# Substitutions in a minibinder against a putative thioesterase

Target, a putative thioesterase from Actinomycetes: MNDLTGLQAQRDFDVTDADTAAALGSGTVGVLGTPRLLAWLEAATVSALDGRLGDGETSVGTRVDLKHRKPSAVGSTVRCAAEVTGHDGRKLEFRATAHADDGTLLAEAAIHRAIVDESAFA

Starting binder: MDLKIDFFNPETFLELFREYFKSGQFKDLLALFKTAYASADPELRKKYEKVEEEAKKEFGDKFSF

Structure prediction before any mutation:
């Protein structure tokens, strides 16, 4: 089995009105919502595995521990990065981070994924 | 703000849905739930369906697929 440890990817996302808590009906100042940021970090974990799984395989998220420490305003860019830090059988562990353009750490997460057969989802 | 989710124990979503009920973030949390459901094997989907049933009773129209 190939060891996937060390695979990584970065995805940049621009925060729009649609990504904020205010646009989601809260009435608060327009900053990036935490569940939306998690979706972006998950996308980075998927990108890290692009082309590296076997034929007929995909991955699914199994566990998340996300700490969202600083807000991001509409018009800002969030750089989401993920790296495989552990691989045991079909289980993958990632370290994921989100940074502002100026390098400020916005969030960090431990994300677990499992490699599964695509046929289980067709 | 922290999110701790065990996708193999979807009951953890109920506590998050309650915490975020009056928040604009509720719909994004619901989207995460839907994605996890779609990615689950048949046995795990049964657990999600039970949580969905409970969530519909508790959160009403806000909890829609």
């Amino acid at each position: 089995m190939n060891d996937l440890t060390g695979l990584q990817a970065q995805r940049d996302f621009d925060v729009t009105d649609a990504d904020t808590a205010a646009a989601l009906g809260s009435g608060t100042v327009g900053v990036l919502g935490t569940p939306r940021l998690l979706a972006w970090l998950e996308a980075a974990t998927v990108s890290a595995l692009d082309g590296r799984l076997g034929d007929g395989e995909t991955s699914v998220g199994t566990r998340v521990d996300l700490k969202h420490r600083k807000p991001s305003a509409v018009g800002s860019t969030v750089r989401c990065a993920a790296e495989v830090t552990g691989h045991d059988g079909r289980k993958l562990e990632f370290r994921a981070t989100a940074h502002a353009d100026d390098g400020t750490l916005l969030a960090e997460a431990a994300i677990h994924r499992a490699i599964v057969d695509e046929s289980a989802f067709a | 703000m922290d999110l701790k989710i065990d996708f193999f124990n979807p009951e953890t979503f109920l506590e998050l849905f309650r915490e975020y009920f009056k928040s604009g973030q509720f719909k994004d949390l619901l989207a995460l739930f839907k994605t996890a459901y779609a990615s689950a094997d048949p046995e795990l989907r049964k657990k999600y369906e039970k949580v969905e049933e409970e969530a519909k009773k508790e959160f009403g129209d806000k909890f829609s697929f």

All structures here were modelled, and every binding outcome is a prediction drawn from them rather than a measurement.

## Step 1: K4A/I5V

In the binder's first strand, Lys4 rested against target Asp65, and Ile5 hydrogen-bonded backbone to backbone with target Val64. With K4A/I5V applied, binding was predicted to be reduced. The variant could not be placed reliably, so the cause remained uncertain, and both substitutions were dropped.

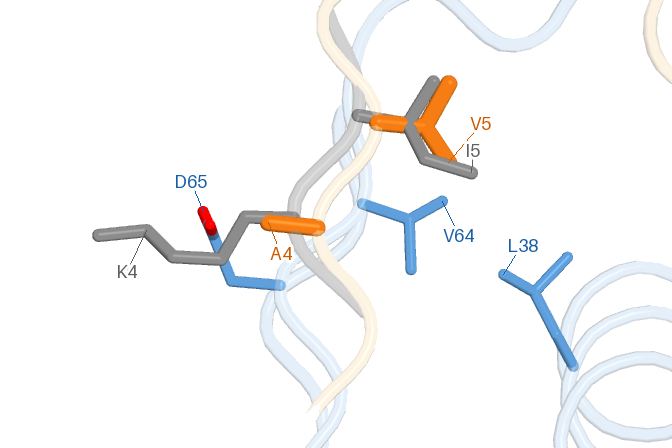
K4A/I5V near target Leu38, Val64 and Asp65, with old side chains gray, new ones orange and target residues blue. The close-ups each come from a single predicted structure, whose polar contacts are dashed; the text counts only contacts that most of the models share.

## Step 2: F7Y/F8Y

The binder's loop residue Phe7 lay along target Gly61 to Val64, with a backbone hydrogen bond to Thr62, which binder Phe8 also touched. It seemed from the model that F7Y/F8Y left affinity far higher, and this variant became the baseline.

Both rings stayed on Thr62, Tyr7 gained a hydrogen bond to target Glu42, and binder Tyr20 met target Pro35. A hydroxyl pairs well with a carboxylate, making the new bond a plausible cause, although the substitutions were not separated.

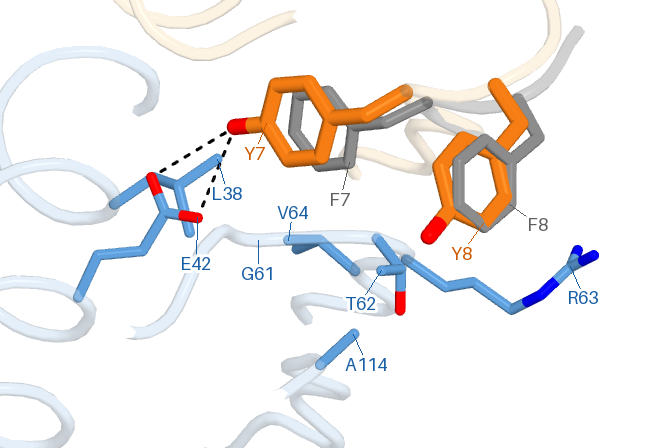
F7Y/F8Y beside target Glu42 and Gly61 to Val64.

## Step 3: N9D/G24E

In the binder's loops, Asn9 had no lasting contact and Gly24 grazed target Thr20, Ala21 and Ala23. With N9D/G24E, computed binding came out weaker than for the baseline. Glu24 reached Ala21 and binder Tyr7 touched target Val64, but binder Tyr20 left target Pro35. Losing glycine's flexibility may have strained the loop.

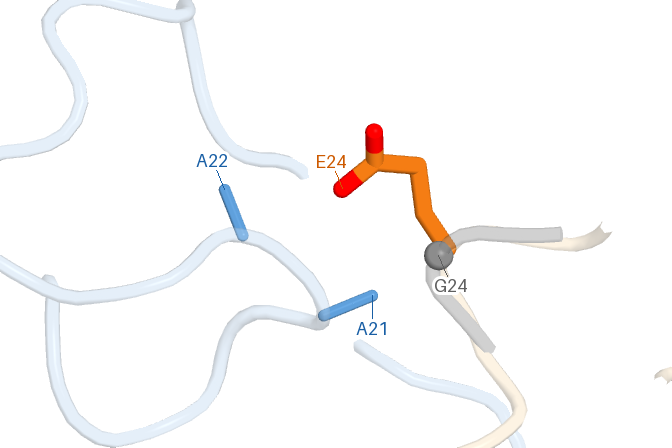
G24E near target Ala21 and Ala22, with the old binder laid onto the new pose.

## Step 4: G24E/A31V

The same Gly24 substitution was paired with one at Ala31, a residue of the binder's second helix without steady target contact. The modelled G24E/A31V complex bound less tightly than the baseline. Glu24 now leaned on target Ala22, while Val31 found no partner. An alanine offers a carboxylate nothing to pair with, which may explain why neither Glu24 variant benefited.

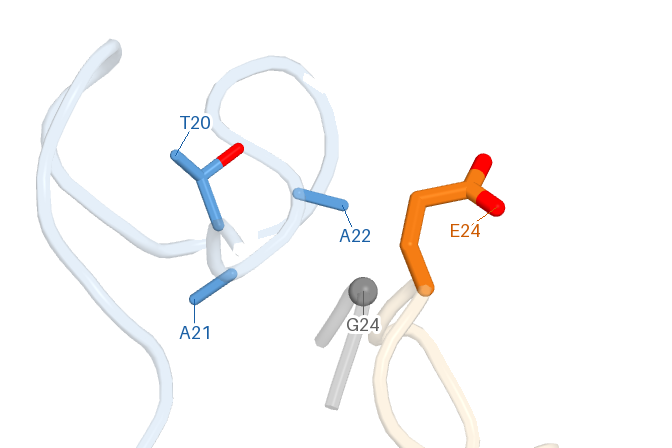
G24E beside target Thr20, Ala21 and Ala22.

## Step 5: L3S/K27A

Binder Leu3 nestled against target Thr34, Leu38 and Leu66, with a backbone hydrogen bond to Leu66. Binder Lys27 sat near the like-charged target Arg36. Introducing L3S/K27A greatly decreased predicted affinity, and no dependable pose emerged. Small, polar serine probably could not cover leucine's hydrophobic patch, outweighing any relief of charge repulsion.

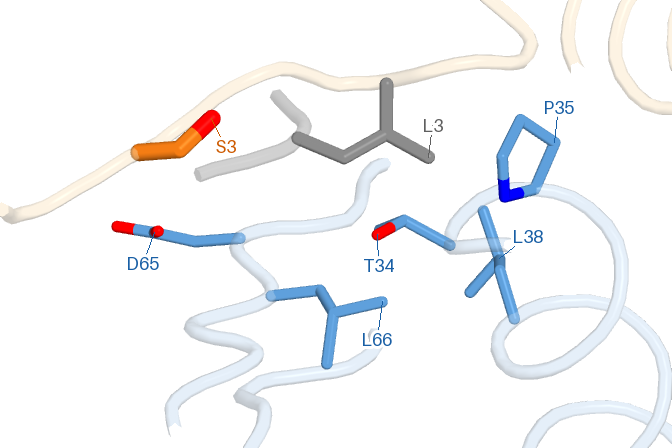
L3S near target Thr34, Leu38 and Leu66, with the variant laid onto the baseline's pose.

## Step 6: Y7V/Y20V

Binder Tyr7 linked target Glu42 with Gly61 and Thr62, while Tyr20, in the binder's first helix, touched target Pro35. With Y7V/Y20V applied, binding was expected to be sharply reduced. Val7 held only Thr62 and Val20 lost contact, although binder Ser39 met target Phe121. Valine was presumably too short to stand in for one or both rings.

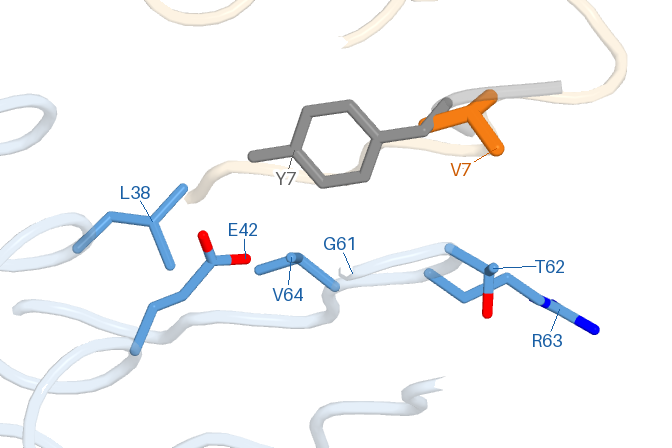
Y7V with target Glu42, Gly61 and Thr62.

## Step 7: L3P/Y8Q

Binder Leu3 supplied hydrophobic packing and a backbone bond to target Leu66, and binder Tyr8 covered target Thr62. L3P/Y8Q appeared to leave predicted affinity much lower. The pose was again unreliable. Proline lacks an amide hydrogen and fits strands poorly, so it may have disrupted pairing as well as packing, though Gln8 could also have contributed.

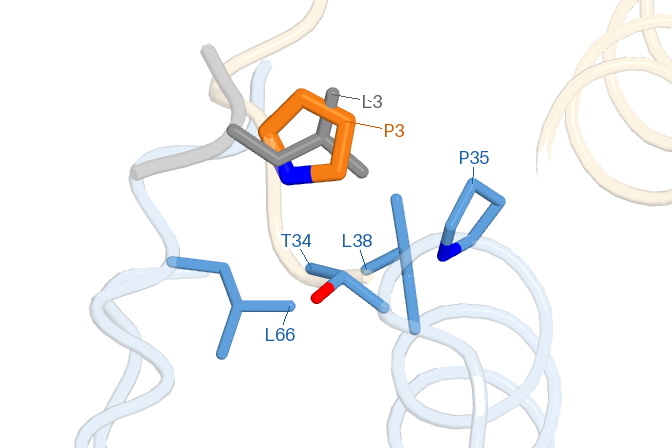
L3P near target Thr34, Leu38 and Leu66, with the variant laid onto the baseline's pose.

## Step 8: D2Y/S39M

The binder's strand residue Asp2 brushed target Leu66 and Lys67, and Ser39, in its second helix, touched target Val60. With D2Y/S39M, computed binding came out about equal to the baseline, which was retained. Tyr2 lay against Lys67, and Met39 spanned Val60 and target Phe121. These added contacts apparently contributed little, unless opposing effects cancelled.

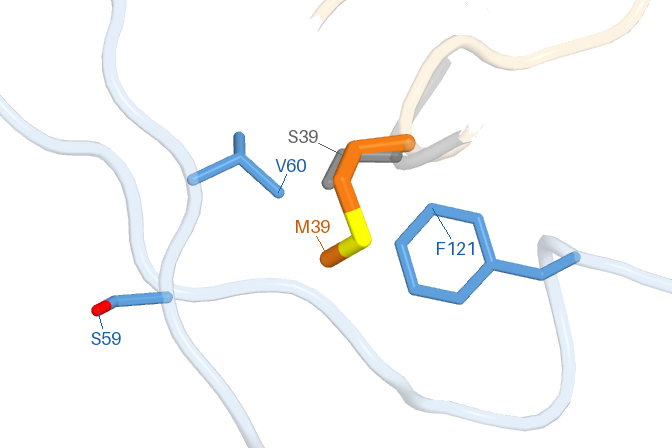
S39M near target Ser59, Val60 and Phe121.

## Step 9: D2Y/Y7F

Binder Asp2 only skimmed the target, whereas Tyr7 hydrogen-bonded to target Glu42. The D2Y/Y7F complex was predicted to bind far less tightly than the baseline. Tyr2 again met target Lys67, and Phe7 kept its packing but lost the Glu42 bond. Binder Tyr20 and Ser39 also left target Pro35 and Val60. Since D2Y had been tolerated alongside S39M, the missing hydroxyl was the likelier cause.

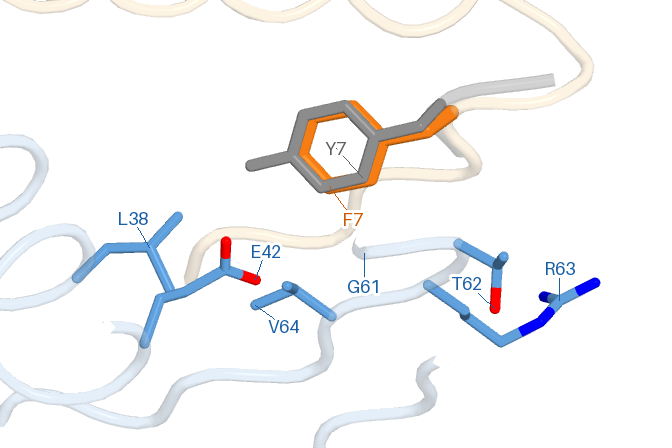
Y7F with target Glu42, Gly61 and Thr62.

## Step 10: Y7F/D28E

Binder Tyr7, the partner of target Glu42, was changed together with Asp28, a second-helix residue that touched target Pro35 and formed a salt bridge with target Arg36. Introducing Y7F/D28E markedly decreased computed affinity. The Glu42 bond and the salt bridge both vanished, as did the contacts of binder Tyr20 and Ser39. Glutamate preserved the charge, but its extra length may have misplaced the carboxylate.

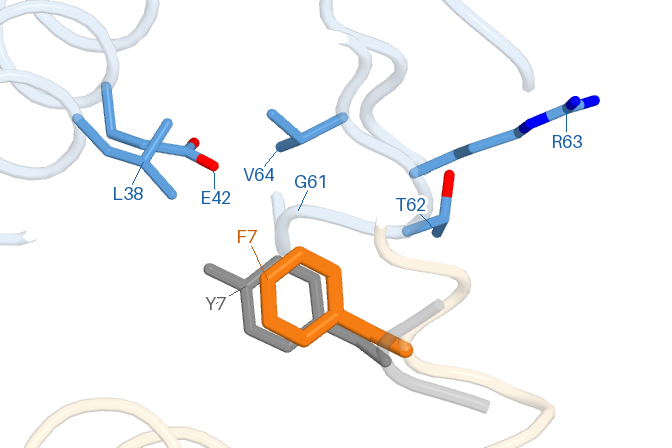
Y7F near target Glu42, Thr62 and Val64.

## Step 11: Y7F/L29M

Here the substitution at binder Tyr7 accompanied one at Leu29, a second-helix residue at the fringe of target Pro35. With Y7F/L29M applied, binding was reduced in the prediction. Met29 settled against Pro35 and Phe7 lay along target Gly61 to Val64, yet this wider packing seemingly could not replace the bond to target Glu42.

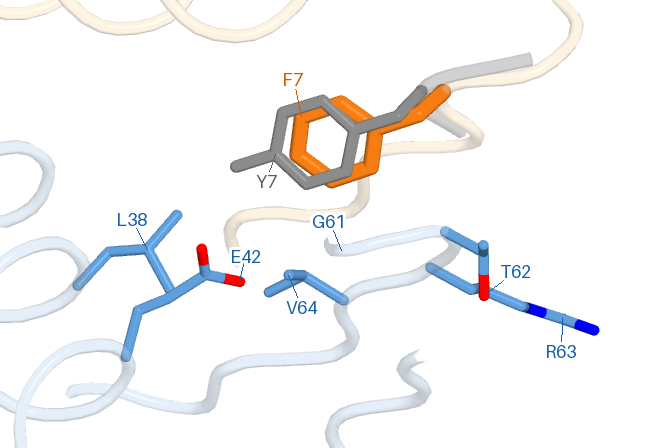
Y7F beside target Glu42 and Gly61 to Val64.

## Step 12: D41S/E52R

The binder's loop residue Asp41 lightly touched target Ala120 and Phe121, while Glu52, in its third helix, had no persistent contact. The model suggested that D41S/E52R left affinity higher, and the variant became the baseline.

Ser41 merely grazed Phe121, Arg52 found no partner, and binder Tyr7 added contact with target Val64. These contacts did not clearly explain the gain. A less negative binder may have suited the acidic target, but neither substitution was tested alone.

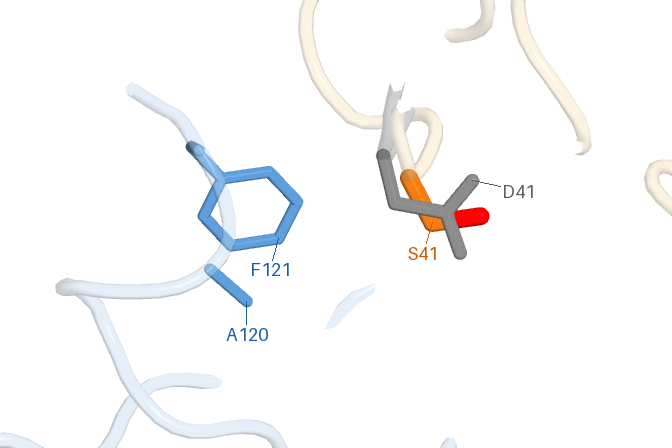
D41S beside target Ala120 and Phe121.

## Step 13: L29A/A38I

In the new baseline, binder Leu29 rested on target Pro35 and binder Ala38 skimmed target Phe121. With L29A/A38I, predicted binding came out far weaker than for the baseline. Neither new residue held a contact. Binder Lys27 lost a hydrogen bond to the backbone of target Ala18, and binder Asp28 lost packing on target Arg36, suggesting that the second helix had shifted.

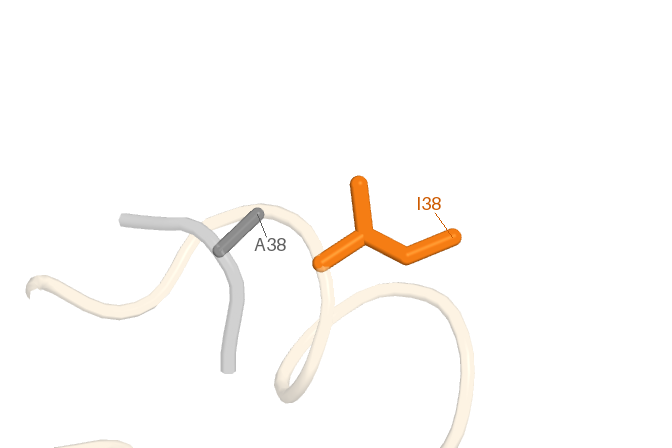
A38I, with no target residue close enough to be drawn.

## Step 14: Y8H/D28Y

Binder Tyr8 lay on target Thr62, and binder Asp28 paired with target Arg36. The modelled Y8H/D28Y complex bound much less tightly than the baseline. His8 stayed on Thr62, while Tyr28 packed more widely and hydrogen-bonded to the backbone of target Ala18 and Thr20. However, the salt bridge and binder Lys27's bond to Ala18 disappeared. As with Glu28, losing the charge pair probably mattered.

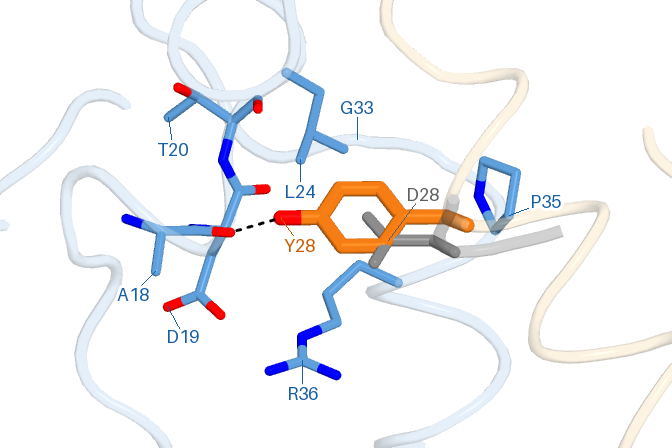
D28Y among target Ala18, Asp19, Thr20, Pro35 and Arg36.

## Step 15: Y7F/Y8E

Both binder tyrosines touched target Thr62, and Tyr7 also bonded to target Glu42. Introducing Y7F/Y8E decreased predicted affinity. Both replacements remained on Thr62, but the Glu42 bond was absent. Every Y7F variant had now fared worse than its baseline, whatever the accompanying substitution, which pointed strongly to the hydroxyl.

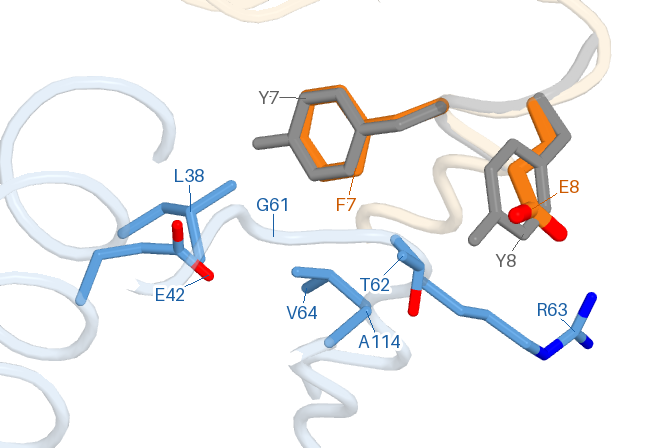
Y7F/Y8E near target Glu42 and Gly61 to Val64.

## Step 16: A31V/E54Q

Neither Ala31 in the binder's second helix nor Glu54 in its third touched the target consistently. With A31V/E54Q applied, binding was expected to be greatly reduced. The replacements made no steady contacts either, but binder Tyr20 and Lys27 lost their holds on target Pro35 and Ala18. The effect seemed indirect, perhaps because β-branched valine suits a helix less well than alanine.

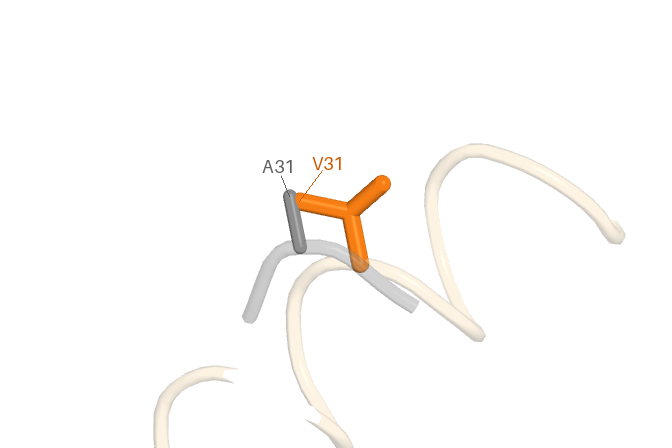
A31V, with no target residue near enough to be shown.

## Step 17: I5V/L29Y

Binder Ile5 paired through its backbone with target Val64, and binder Leu29 touched target Pro35. I5V/L29Y seemed to leave computed affinity far lower. Both contacts survived, but binder Tyr7, Tyr20 and Gln25 lost their links to target Glu42, Pro35 and Gly33, respectively. A smaller strand residue or a bulkier helix residue may have altered how the binder sat.

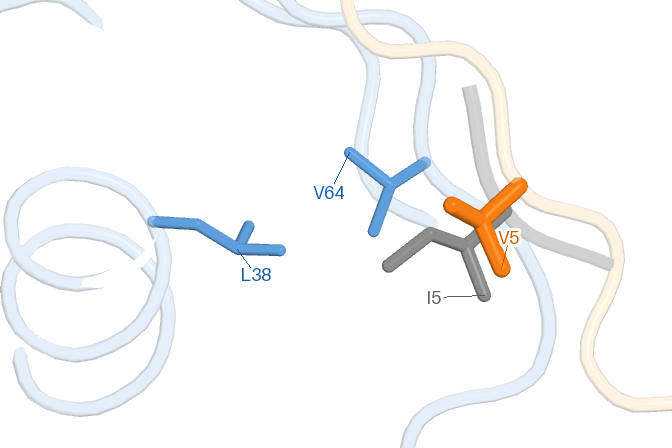
I5V near target Leu38 and Val64.

## The resulting design

The best design came from step 12 and carried F7Y/F8Y/D41S/E52R. It had a confidently modelled interface and was predicted to bind far more strongly than the starting binder.

Final binder: MDLKIDYYNPETFLELFREYFKSGQFKDLLALFKTAYASASPELRKKYEKVREEAKKEFGDKFSF

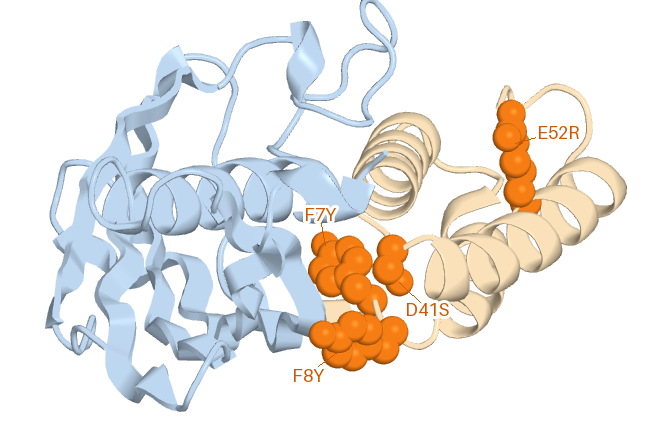
The whole final complex, with the target pale blue, the binder pale orange and side chains that differ from the start as orange spheres.

## What the target wants from a binder

The predictions favored a binder whose first strand and following loop paired, through the backbones of Met1, Leu3, Ile5 and Tyr7, with target His68, Leu66, Val64 and Thr62. Binder position 3 suited a hydrophobic side chain against target Thr34, Leu38 and Leu66, while Asp6 supplied a salt bridge to target Arg63. The best-supported preference was for tyrosine at position 7, with its ring on target Gly61 and Thr62 and its hydroxyl on Glu42. Tyr8, Ser41 and Arg52 accompanied gains, but their individual worth remained unknown.

On the target's helix, the models favored binder Tyr20, Leu29 and Leu32 around Pro35, Gln25 bonded to the Thr34 backbone, and a short acidic side chain, Asp28, opposite Arg36.

Although always tested in pairs, the substitutions to avoid appeared to be serine or proline at binder position 3, valine at 5 or 31, loss of the Tyr7 hydroxyl, glutamate at 24, and replacement of Asp28. Added packing brought no predicted advantage where it came at the expense of the bonds to target Glu42 or Arg36.